The target is a nucleotidyltransferase domain-containing protein from Gemmatimonadota: MEAVGTGGRRNVTASAPITGIEDRLLEKLTGVFFAYSDLDSVILFGSRATGTASPRSDIDLATRGILSRRRLGRLKLDLEDLDIPQRCDVVALEKVRHEPLKRHIKAVGVTIYRRARVRDRETGQR

The starting binder is an antibody Fv: VH: EVQLLESGPGLVKPSQTLSLTCTVSGGSISTSGDFESWIRQHPGKGLEWIGYINVLDFRRYNPSLKSRVAMSVDTSKNQFSLTLSSVTAADTAVYYCARFDYDEDYFDIWGQGTLVTVSS VL: DIQMTQSPSSLSASVGDRVTIACRASQSIDNDLNWYQQKPGKAPKLLIYAASNLQSGVPSRFSGSGSGTDFTLTISSVRPEDFATYFCQQTYGLSLTFGQGTKVDIK

The predicted pose of the binder on its target:
């Protein structure tokens, strides 16, 4: 199940059915993602997407939509500022050139956040 | 037009908790990434950012106040709130609620401000 | 925290004068700087964002310039309604900070 929420309560949508991210952690991440109107979606990859992660494993994230280097840098800082023990590694999917990484994300990636469209039940202004 | 209005006690005793509420009218609490914020201004002095919060509980507080500050959002009442614990006379200020546009990075909507005096 | 220092603390000007207010950041903040105007008894009002962009409805006699650590707000020809206190504010850091303000008195 993908997150297609329109905002509102703290629970935008449920995480994907099989994820390496507990609900509390996903809620904290989603709060940050929601702040970025230019962020279309976020894809979880790496060991947390394949089910081989430990609690200490990094959270590997690929973004769609943010084209500005400055805005991507701000997102990284916001994720670092979260009071969580895990480290987030963020790449902009549009800028990934390493073919094995592109293939990995395509094969195992799980969309954990998707920005809702204006015509959804909420009155979002995007 | 969206408008913000602060409410709460104008007088608080030292060591108590200051509690303020900002009511949003003319629109719902933003879901577009904007942050509901608190800023204060000491008598005759400059502005001090206290913190901000979005509707999904992404929050950040001024490090100098972080240990004493809590904020919350109540979308059903179209309100957001500030508490500041263990107040002293140094917390006497005009308190503003404001909306921070996180895409453009500025405060574009401000309440009228409310004076809170901390005195025995 | 990034400290913002304004100068002068206050100034007096006659109608028609050119007024210049400086704001200095304790580290580079690129162009992540806003200017606000506050009239007595009122909330601040945004004038300029991202160092040089005029907010809608702000008269063209206001302009902003600078990048890095040194920024300037200019009023090209001061009018009576420009008597106010002006604040700079950085948005580069995770913590938001304001300058201490510059009071402009009109003679």

The site has two sides. One runs from Gly31 to Asp38, where a helix with hydrophobic Val32, Phe34 and Ala35 leads into a loop. The other is a charged helical stretch bearing Arg69, Arg70, Arg71, Arg74, Leu77, Asp78 and Asp81.

Antibody residues are marked heavy or light and numbered sequentially along each chain; unmarked residues belong to the target. Each trial modifies the incumbent, the best design so far. All structures and changes in binding are computed, not measured.

## Trial 1: A longer amide

Heavy Asn54, in CDR-H2, hydrogen-bonds to the Gly31 backbone. What does heavy N54Q do?

Result: Predicted binding is sharply reduced, and no reliable pose emerges. Glutamine's extra carbon may not fit so near the helix.

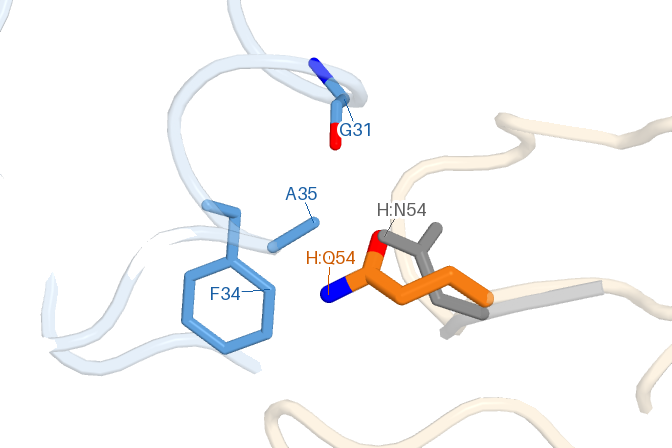
Heavy N54Q overlaid on the incumbent's pose near Gly31, with the old side chain gray, the new one orange and target residues blue. Dashes in these pictures mark polar contacts in a single prediction; the text follows the consensus of the predictions, so the two can differ.

## Trial 2: Alanine and aspartate

Heavy Ser32 grazes Phe34. Heavy Tyr102, in CDR-H3, rests against Ala35, Tyr36 and Arg74 and hydrogen-bonds to Arg71 (through its own backbone), Arg74 and Asp78. How does heavy S32A + Y102D fare?

Result: The modelled interface deteriorates badly, leaving the pose uncertain. Aspartate probably cannot cover the ring's surface, though either replacement could contribute.

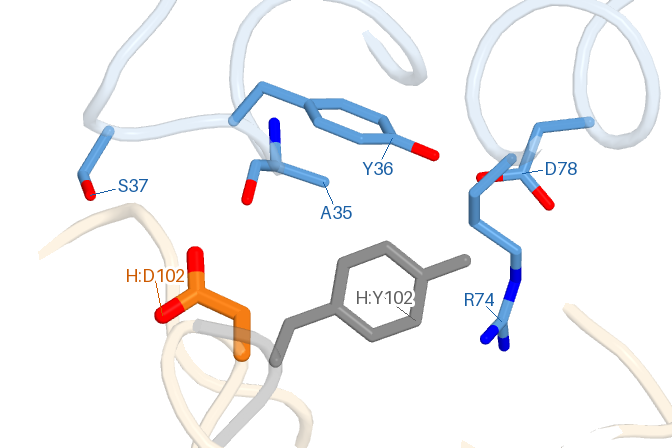
Heavy Y102D overlaid near Ala35, Tyr36, Arg74 and Asp78.

## Trial 3: Two positive charges

Light Gly93, in CDR-L3, has no lasting contact. What about heavy Y102K + light G93R, which also changes the tyrosine spanning the site?

Result: Predicted affinity is far lower, with no dependable pose. Besides losing the ring, the pair plausibly suffers repulsion from the target's arginines.

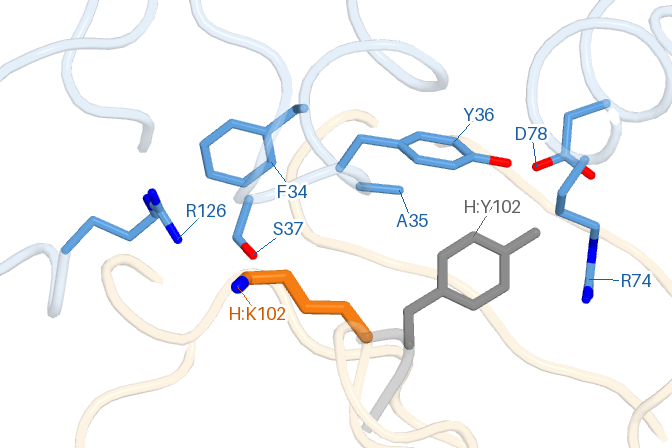
Heavy Y102K overlaid near Tyr36, Arg74 and Asp78.

## Trial 4: Moving an arginine

Heavy Phe58 lies against Gly31, Val32 and Asp78, while heavy Arg60 forms salt bridges with Asp78 and Asp81. What follows from heavy F58I + R60Y + Y102R?

Result: The set is predicted to be very harmful, and its placement is unclear. It alters three partners of Asp78, so none can be singled out.

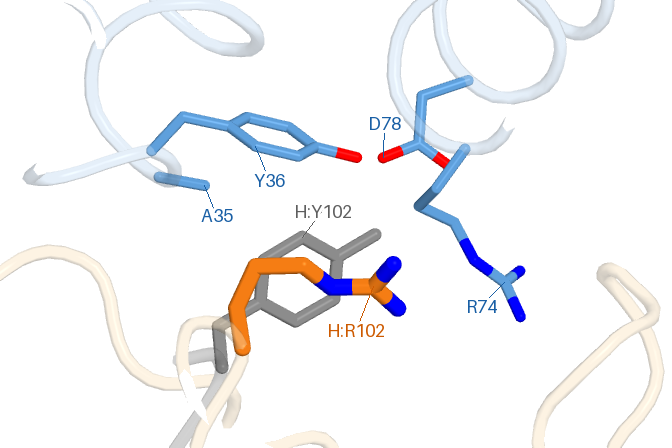
Heavy Y102R near Ala35, Tyr36, Arg74 and Asp78.

## Trial 5: Two threonines

Heavy Thr31 brushes Phe34, and the backbone of light Thr91 hydrogen-bonds to Arg74. Does heavy T31F + light T91Q change the fit?

Result: The pair is expected to reduce affinity greatly, and no convincing pose forms. The original contacts explain little, though added bulk may disturb the loops.

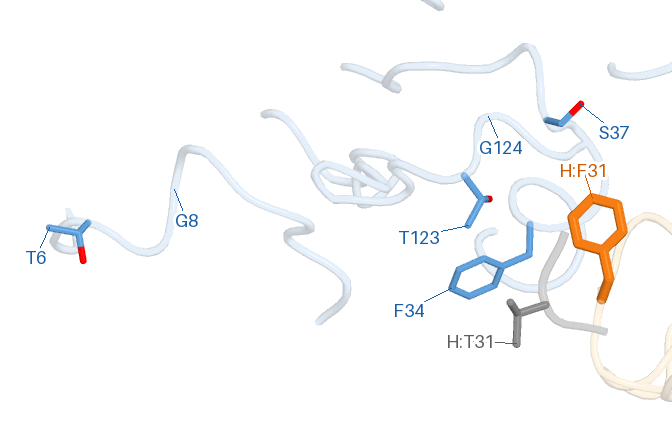
Heavy T31F near Phe34 and Ser37.

## Trial 6: Both sides of the site

Heavy Val55 touches Phe34, while heavy Arg60 and light Leu94 both meet Asp81. What happens with heavy V55L + R60N + light L94G?

Result: Predicted binding falls steeply, without a settled pose. Removing both a positive charge and a packing side chain beside Asp81 is one possible cause.

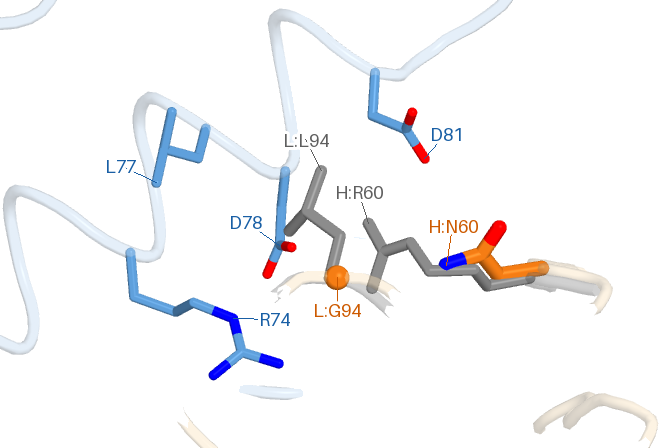
Light L94G + heavy R60N overlaid near Leu77, Asp78 and Asp81.

## Trial 7: An indole

What if heavy N54W puts tryptophan where asparagine meets the Gly31 backbone?

Result: Again the modelled interface deteriorates severely and the pose is doubtful. Together with the glutamine, this suggests limited room here.

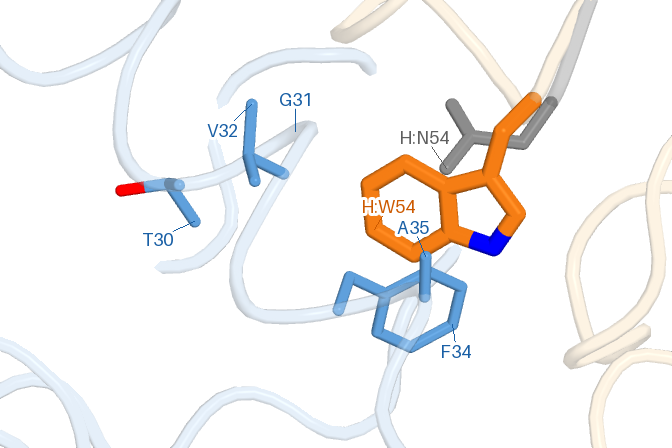
Heavy N54W overlaid near Gly31, Phe34 and Ala35.

## Trial 8: Small residues in CDR-H1

Heavy Thr31 only skims Phe34, as heavy Gly33 does Phe34 and Ala35. What comes of heavy T31S + G33T?

Result: Predicted binding is improved, making this the incumbent. Heavy Thr33 nestles against Ala35 and Ser37, while heavy Ser31 makes no steady contact. The pose shifts: heavy Ser32 now packs against Phe34 and hydrogen-bonds to its backbone, and light Leu94 reaches Leu77.

Heavy Asn54 loses its Gly31 bond, heavy Val55 leaves Phe34, and heavy Leu56 leaves Thr30. The closer CDR-H1 fit apparently outweighs these losses, though neither replacement is tested alone.

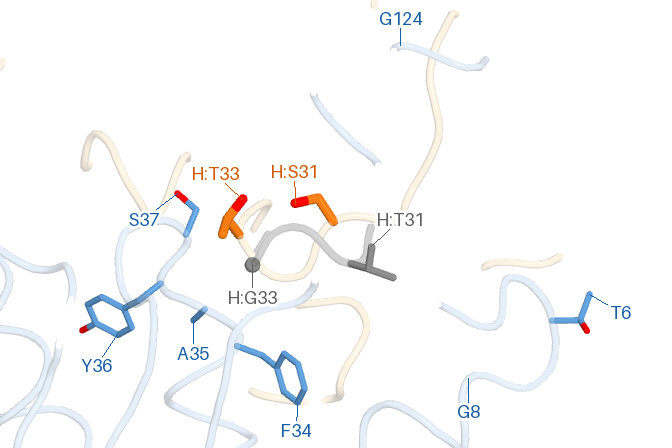
Heavy G33T + T31S near Phe34, Ala35 and Ser37.

## Trial 9: A smaller hydroxyl residue

Heavy Tyr102 still lies against Ala35, Tyr36 and Arg74 and bonds to Arg71 and Asp78. How does heavy Y102S compare?

Result: This replacement alone is predicted to be very harmful, yielding no trustworthy pose. Serine keeps a hydroxyl but presumably lacks the surface and reach to join both sides of the site.

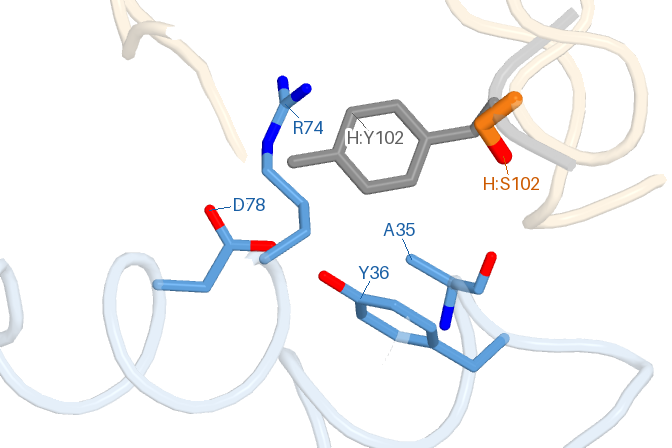
Heavy Y102S overlaid near Ala35, Tyr36, Arg74 and Asp78.

## Trial 10: Valine and glycine

Heavy Ser32 engages Phe34, and heavy Thr33 touches Ala35 and Ser37. What is the effect of heavy S32V + T33G?

Result: Predicted affinity is much lower and the pose unresolved. The likely cost is losing serine's hydrogen bond and threonine's packing together.

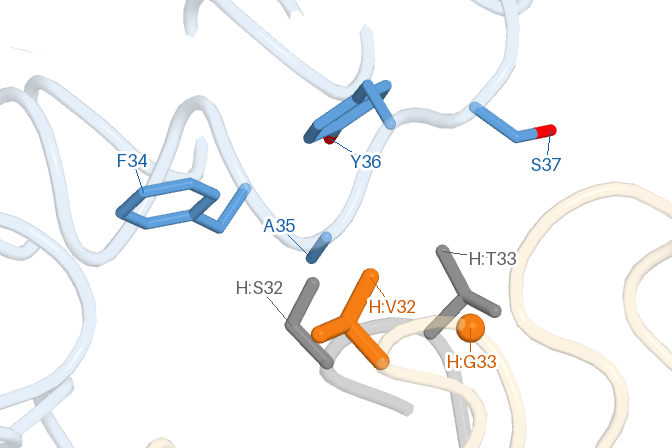
Heavy S32V + T33G near Phe34, Ala35 and Ser37.

## Trial 11: Rearranging acids

Heavy Asp103 hydrogen-bonds to Ser37 and pairs with Arg71, but sits near the like-charged Asp38. Heavy Asp105 pairs with Arg74; light Ala50, in CDR-L2, has no stable contact. What does heavy D103N + D105E + light A50D do?

Result: The modelled interface improves, and this becomes the incumbent. Heavy Asn103 hydrogen-bonds to Ser37 and Arg71 with no charge to repel Asp38. The longer heavy Glu105 forms salt bridges with Arg70, Arg71 and Arg74. Light Asp50 has no steady partner yet. Less repulsion and greater reach may both help, but their shares are unknown.

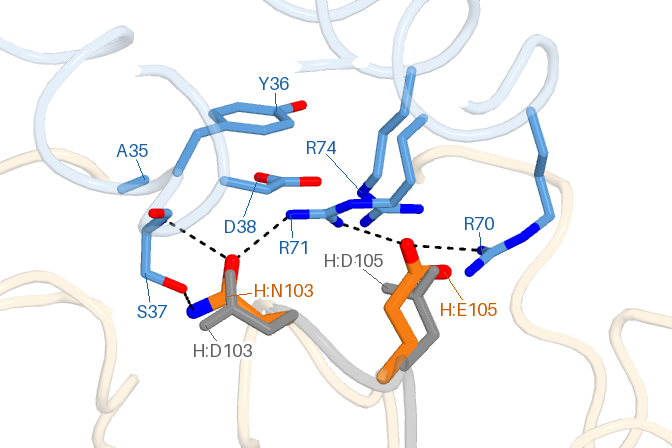
Heavy D103N + D105E near Ser37, Asp38, Arg70, Arg71 and Arg74.

## Trial 12: Aromatics in CDR-H2

Heavy Tyr52 hydrogen-bonds to Arg74, and heavy Phe58 now covers Val32, Ala35 and Asp78. Where does heavy Y52F + F58I lead?

Result: Predicted binding is greatly reduced, with no clear pose. One replacement removes a hydroxyl and the other a flat packing surface; either may matter.

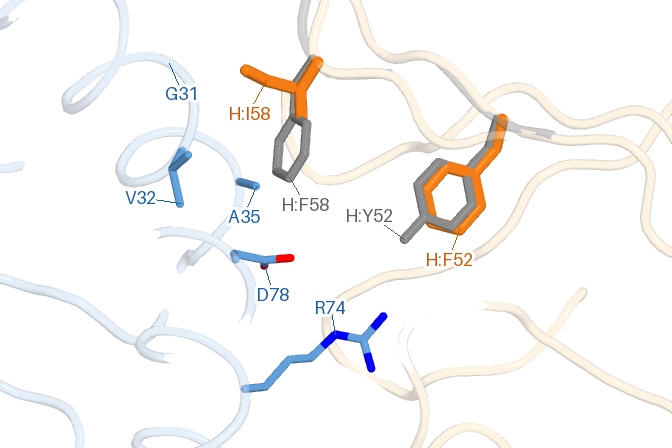
Heavy F58I + Y52F overlaid near Val32, Ala35, Arg74 and Asp78.

## Trial 13: Three rings

Heavy Thr33 meets Ala35 and Ser37, heavy Tyr102 bonds to Arg74 and Asp78, and light Asp32, in CDR-L1, pairs with Arg70. What about heavy T33Y + Y102F + light D32Y?

Result: The trio is expected to reduce affinity drastically, and its pose is unreliable. Crowding, the missing tyrosine hydroxyl and the lost acid are all candidate causes.

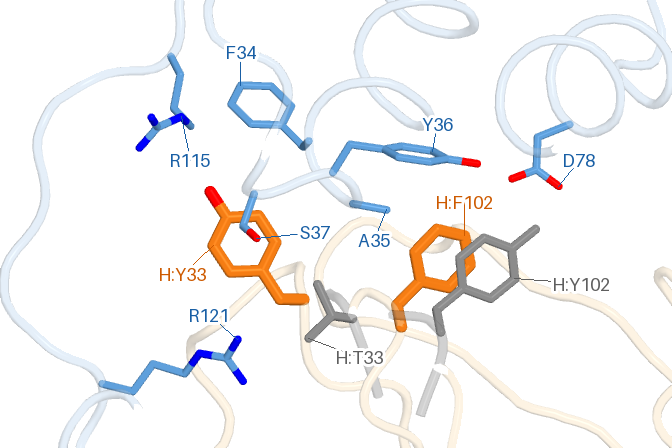
Heavy Y102F + T33Y near Ala35, Tyr36, Ser37 and Asp78.

## Trial 14: Around Asp81

Heavy Arg60 bridges Asp78 and Asp81, although it lies close to Arg74. Light Tyr92 grazes Arg74 and Leu77, and light Leu94 contacts Leu77 and Asp81. How does heavy R60Y + light Y92F + L94Y fare?

Result: Predicted affinity drops heavily, with the placement in doubt. Losing the arginine's salt bridges may be to blame, but heavy Arg60 is never changed alone.

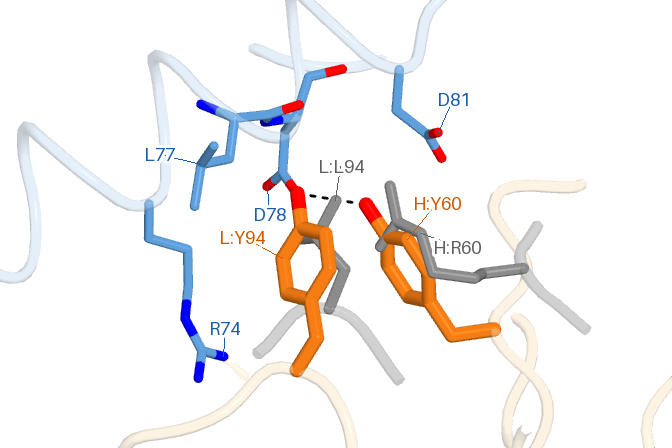
Light L94Y + heavy R60Y near Leu77, Asp78 and Asp81.

## Trial 15: Reversing a charge

Heavy Glu105 pairs with Arg70, Arg71 and Arg74, and light Gly93 just reaches Arg74. What happens with heavy E105R + light G93N?

Result: The modelled interface deteriorates sharply and no credible pose remains. An arginine facing this cluster probably turns attraction into repulsion, though the glycine replacement may contribute.

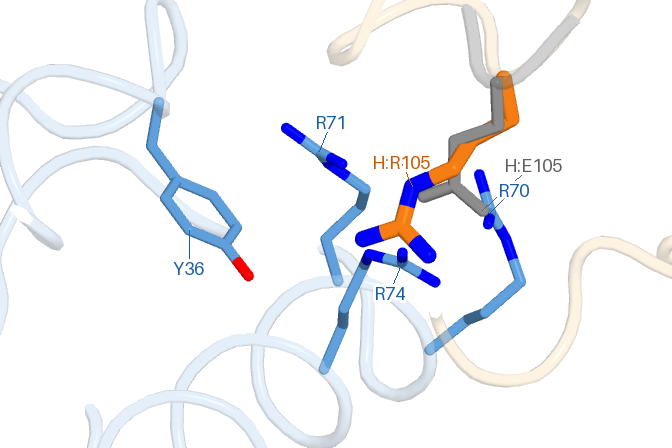
Heavy E105R overlaid near Arg70, Arg71 and Arg74.

## Trial 16: Lysine in CDR-L3

Light Leu94 sits against Leu77 and Asp81. What does light L94K do?

Result: It is predicted to be helpful and joins the incumbent. Light Lys94 keeps both contacts and adds a salt bridge to Asp81, so its carbon chain seems to stand in for leucine while its tip matches the acid. The backbone of light Gly93 gains a hydrogen bond to Arg74, while heavy Tyr52 and Tyr102 lose theirs.

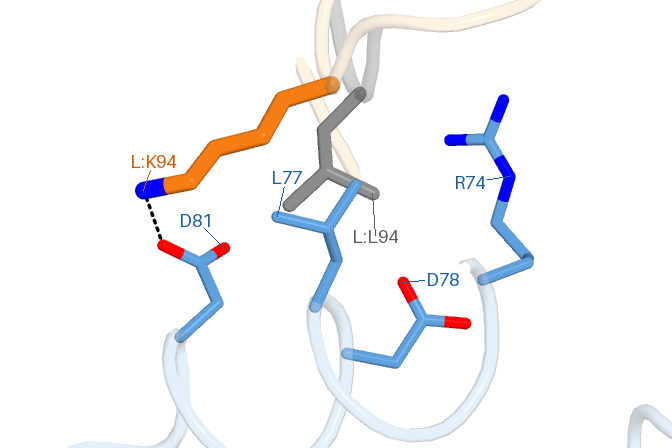
Light L94K near Leu77 and Asp81.

## Trial 17: Along the Phe34–Asp38 stretch

Heavy Ser32 bonds to Phe34, heavy Thr33 contacts Ala35 and Ser37, and heavy Asn103 bonds to Ser37, Arg70 and Arg71. What follows from heavy S32V + T33G + N103D?

Result: Predicted affinity is lower, so the incumbent stays. Heavy Val32 touches Phe34 without a hydrogen bond, and heavy Gly33 scarcely reaches Ala35. Heavy Asp103 regains its Arg71 salt bridge but again neighbours Asp38, and light Asp32 gains a bridge to Arg69. The new bridges apparently cannot offset the looser fit and repulsion.

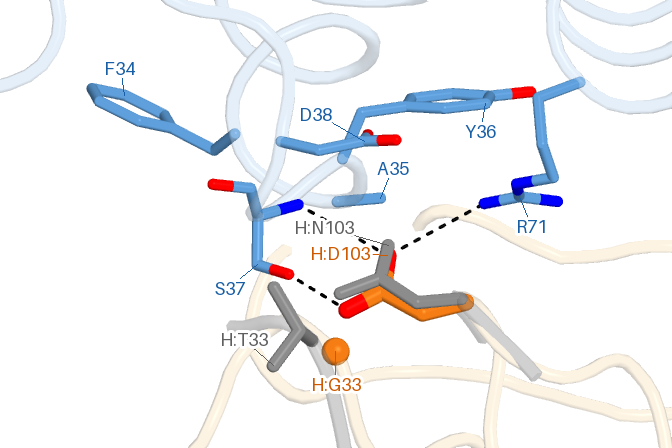
Heavy N103D + T33G near Ala35, Ser37, Asp38 and Arg71.

## What the target wants

The best design comes from trial 16 and carries heavy T31S + G33T + D103N + D105E and light A50D + L94K. Its modelled interface is confident, and its predicted binding is far better than the starting antibody's.

Its sequence: VH: EVQLLESGPGLVKPSQTLSLTCTVSGGSISSSTDFESWIRQHPGKGLEWIGYINVLDFRRYNPSLKSRVAMSVDTSKNQFSLTLSSVTAADTAVYYCARFDYNEEYFDIWGQGTLVTVSS VL: DIQMTQSPSSLSASVGDRVTIACRASQSIDNDLNWYQQKPGKAPKLLIYDASNLQSGVPSRFSGSGSGTDFTLTISSVRPEDFATYFCQQTYGKSLTFGQGTKVDIK

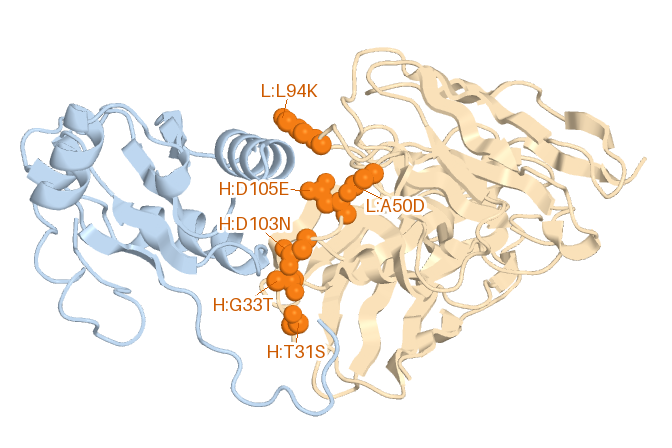
The final complex, with the target pale blue, the binder pale orange and side chains that differ from the start as orange spheres.

The predictions favor tyrosine at heavy 102, spanning Ala35 and Asp78. Along Phe34 to Ser37, they favor small hydroxyl residues at heavy 32 and 33 and a neutral amide at heavy 103, with hydrophobic packing from heavy Phe35, Leu56 and Phe58.

Elsewhere they favor matched charges. In the final model, heavy Glu105 pairs with Arg71 and Arg74, light Asp50 with Arg70, and light Asp30 with Arg69. Heavy Arg60 answers Asp78 and Asp81, with light Lys94 also bridging Asp81.

The clearest things to avoid, each tested alone, are enlarging heavy Asn54 and shrinking heavy Tyr102. Combined replacements also argue, less directly, against a positive charge at heavy 105, an acid beside Asp38, and giving up heavy Phe58 or Arg60.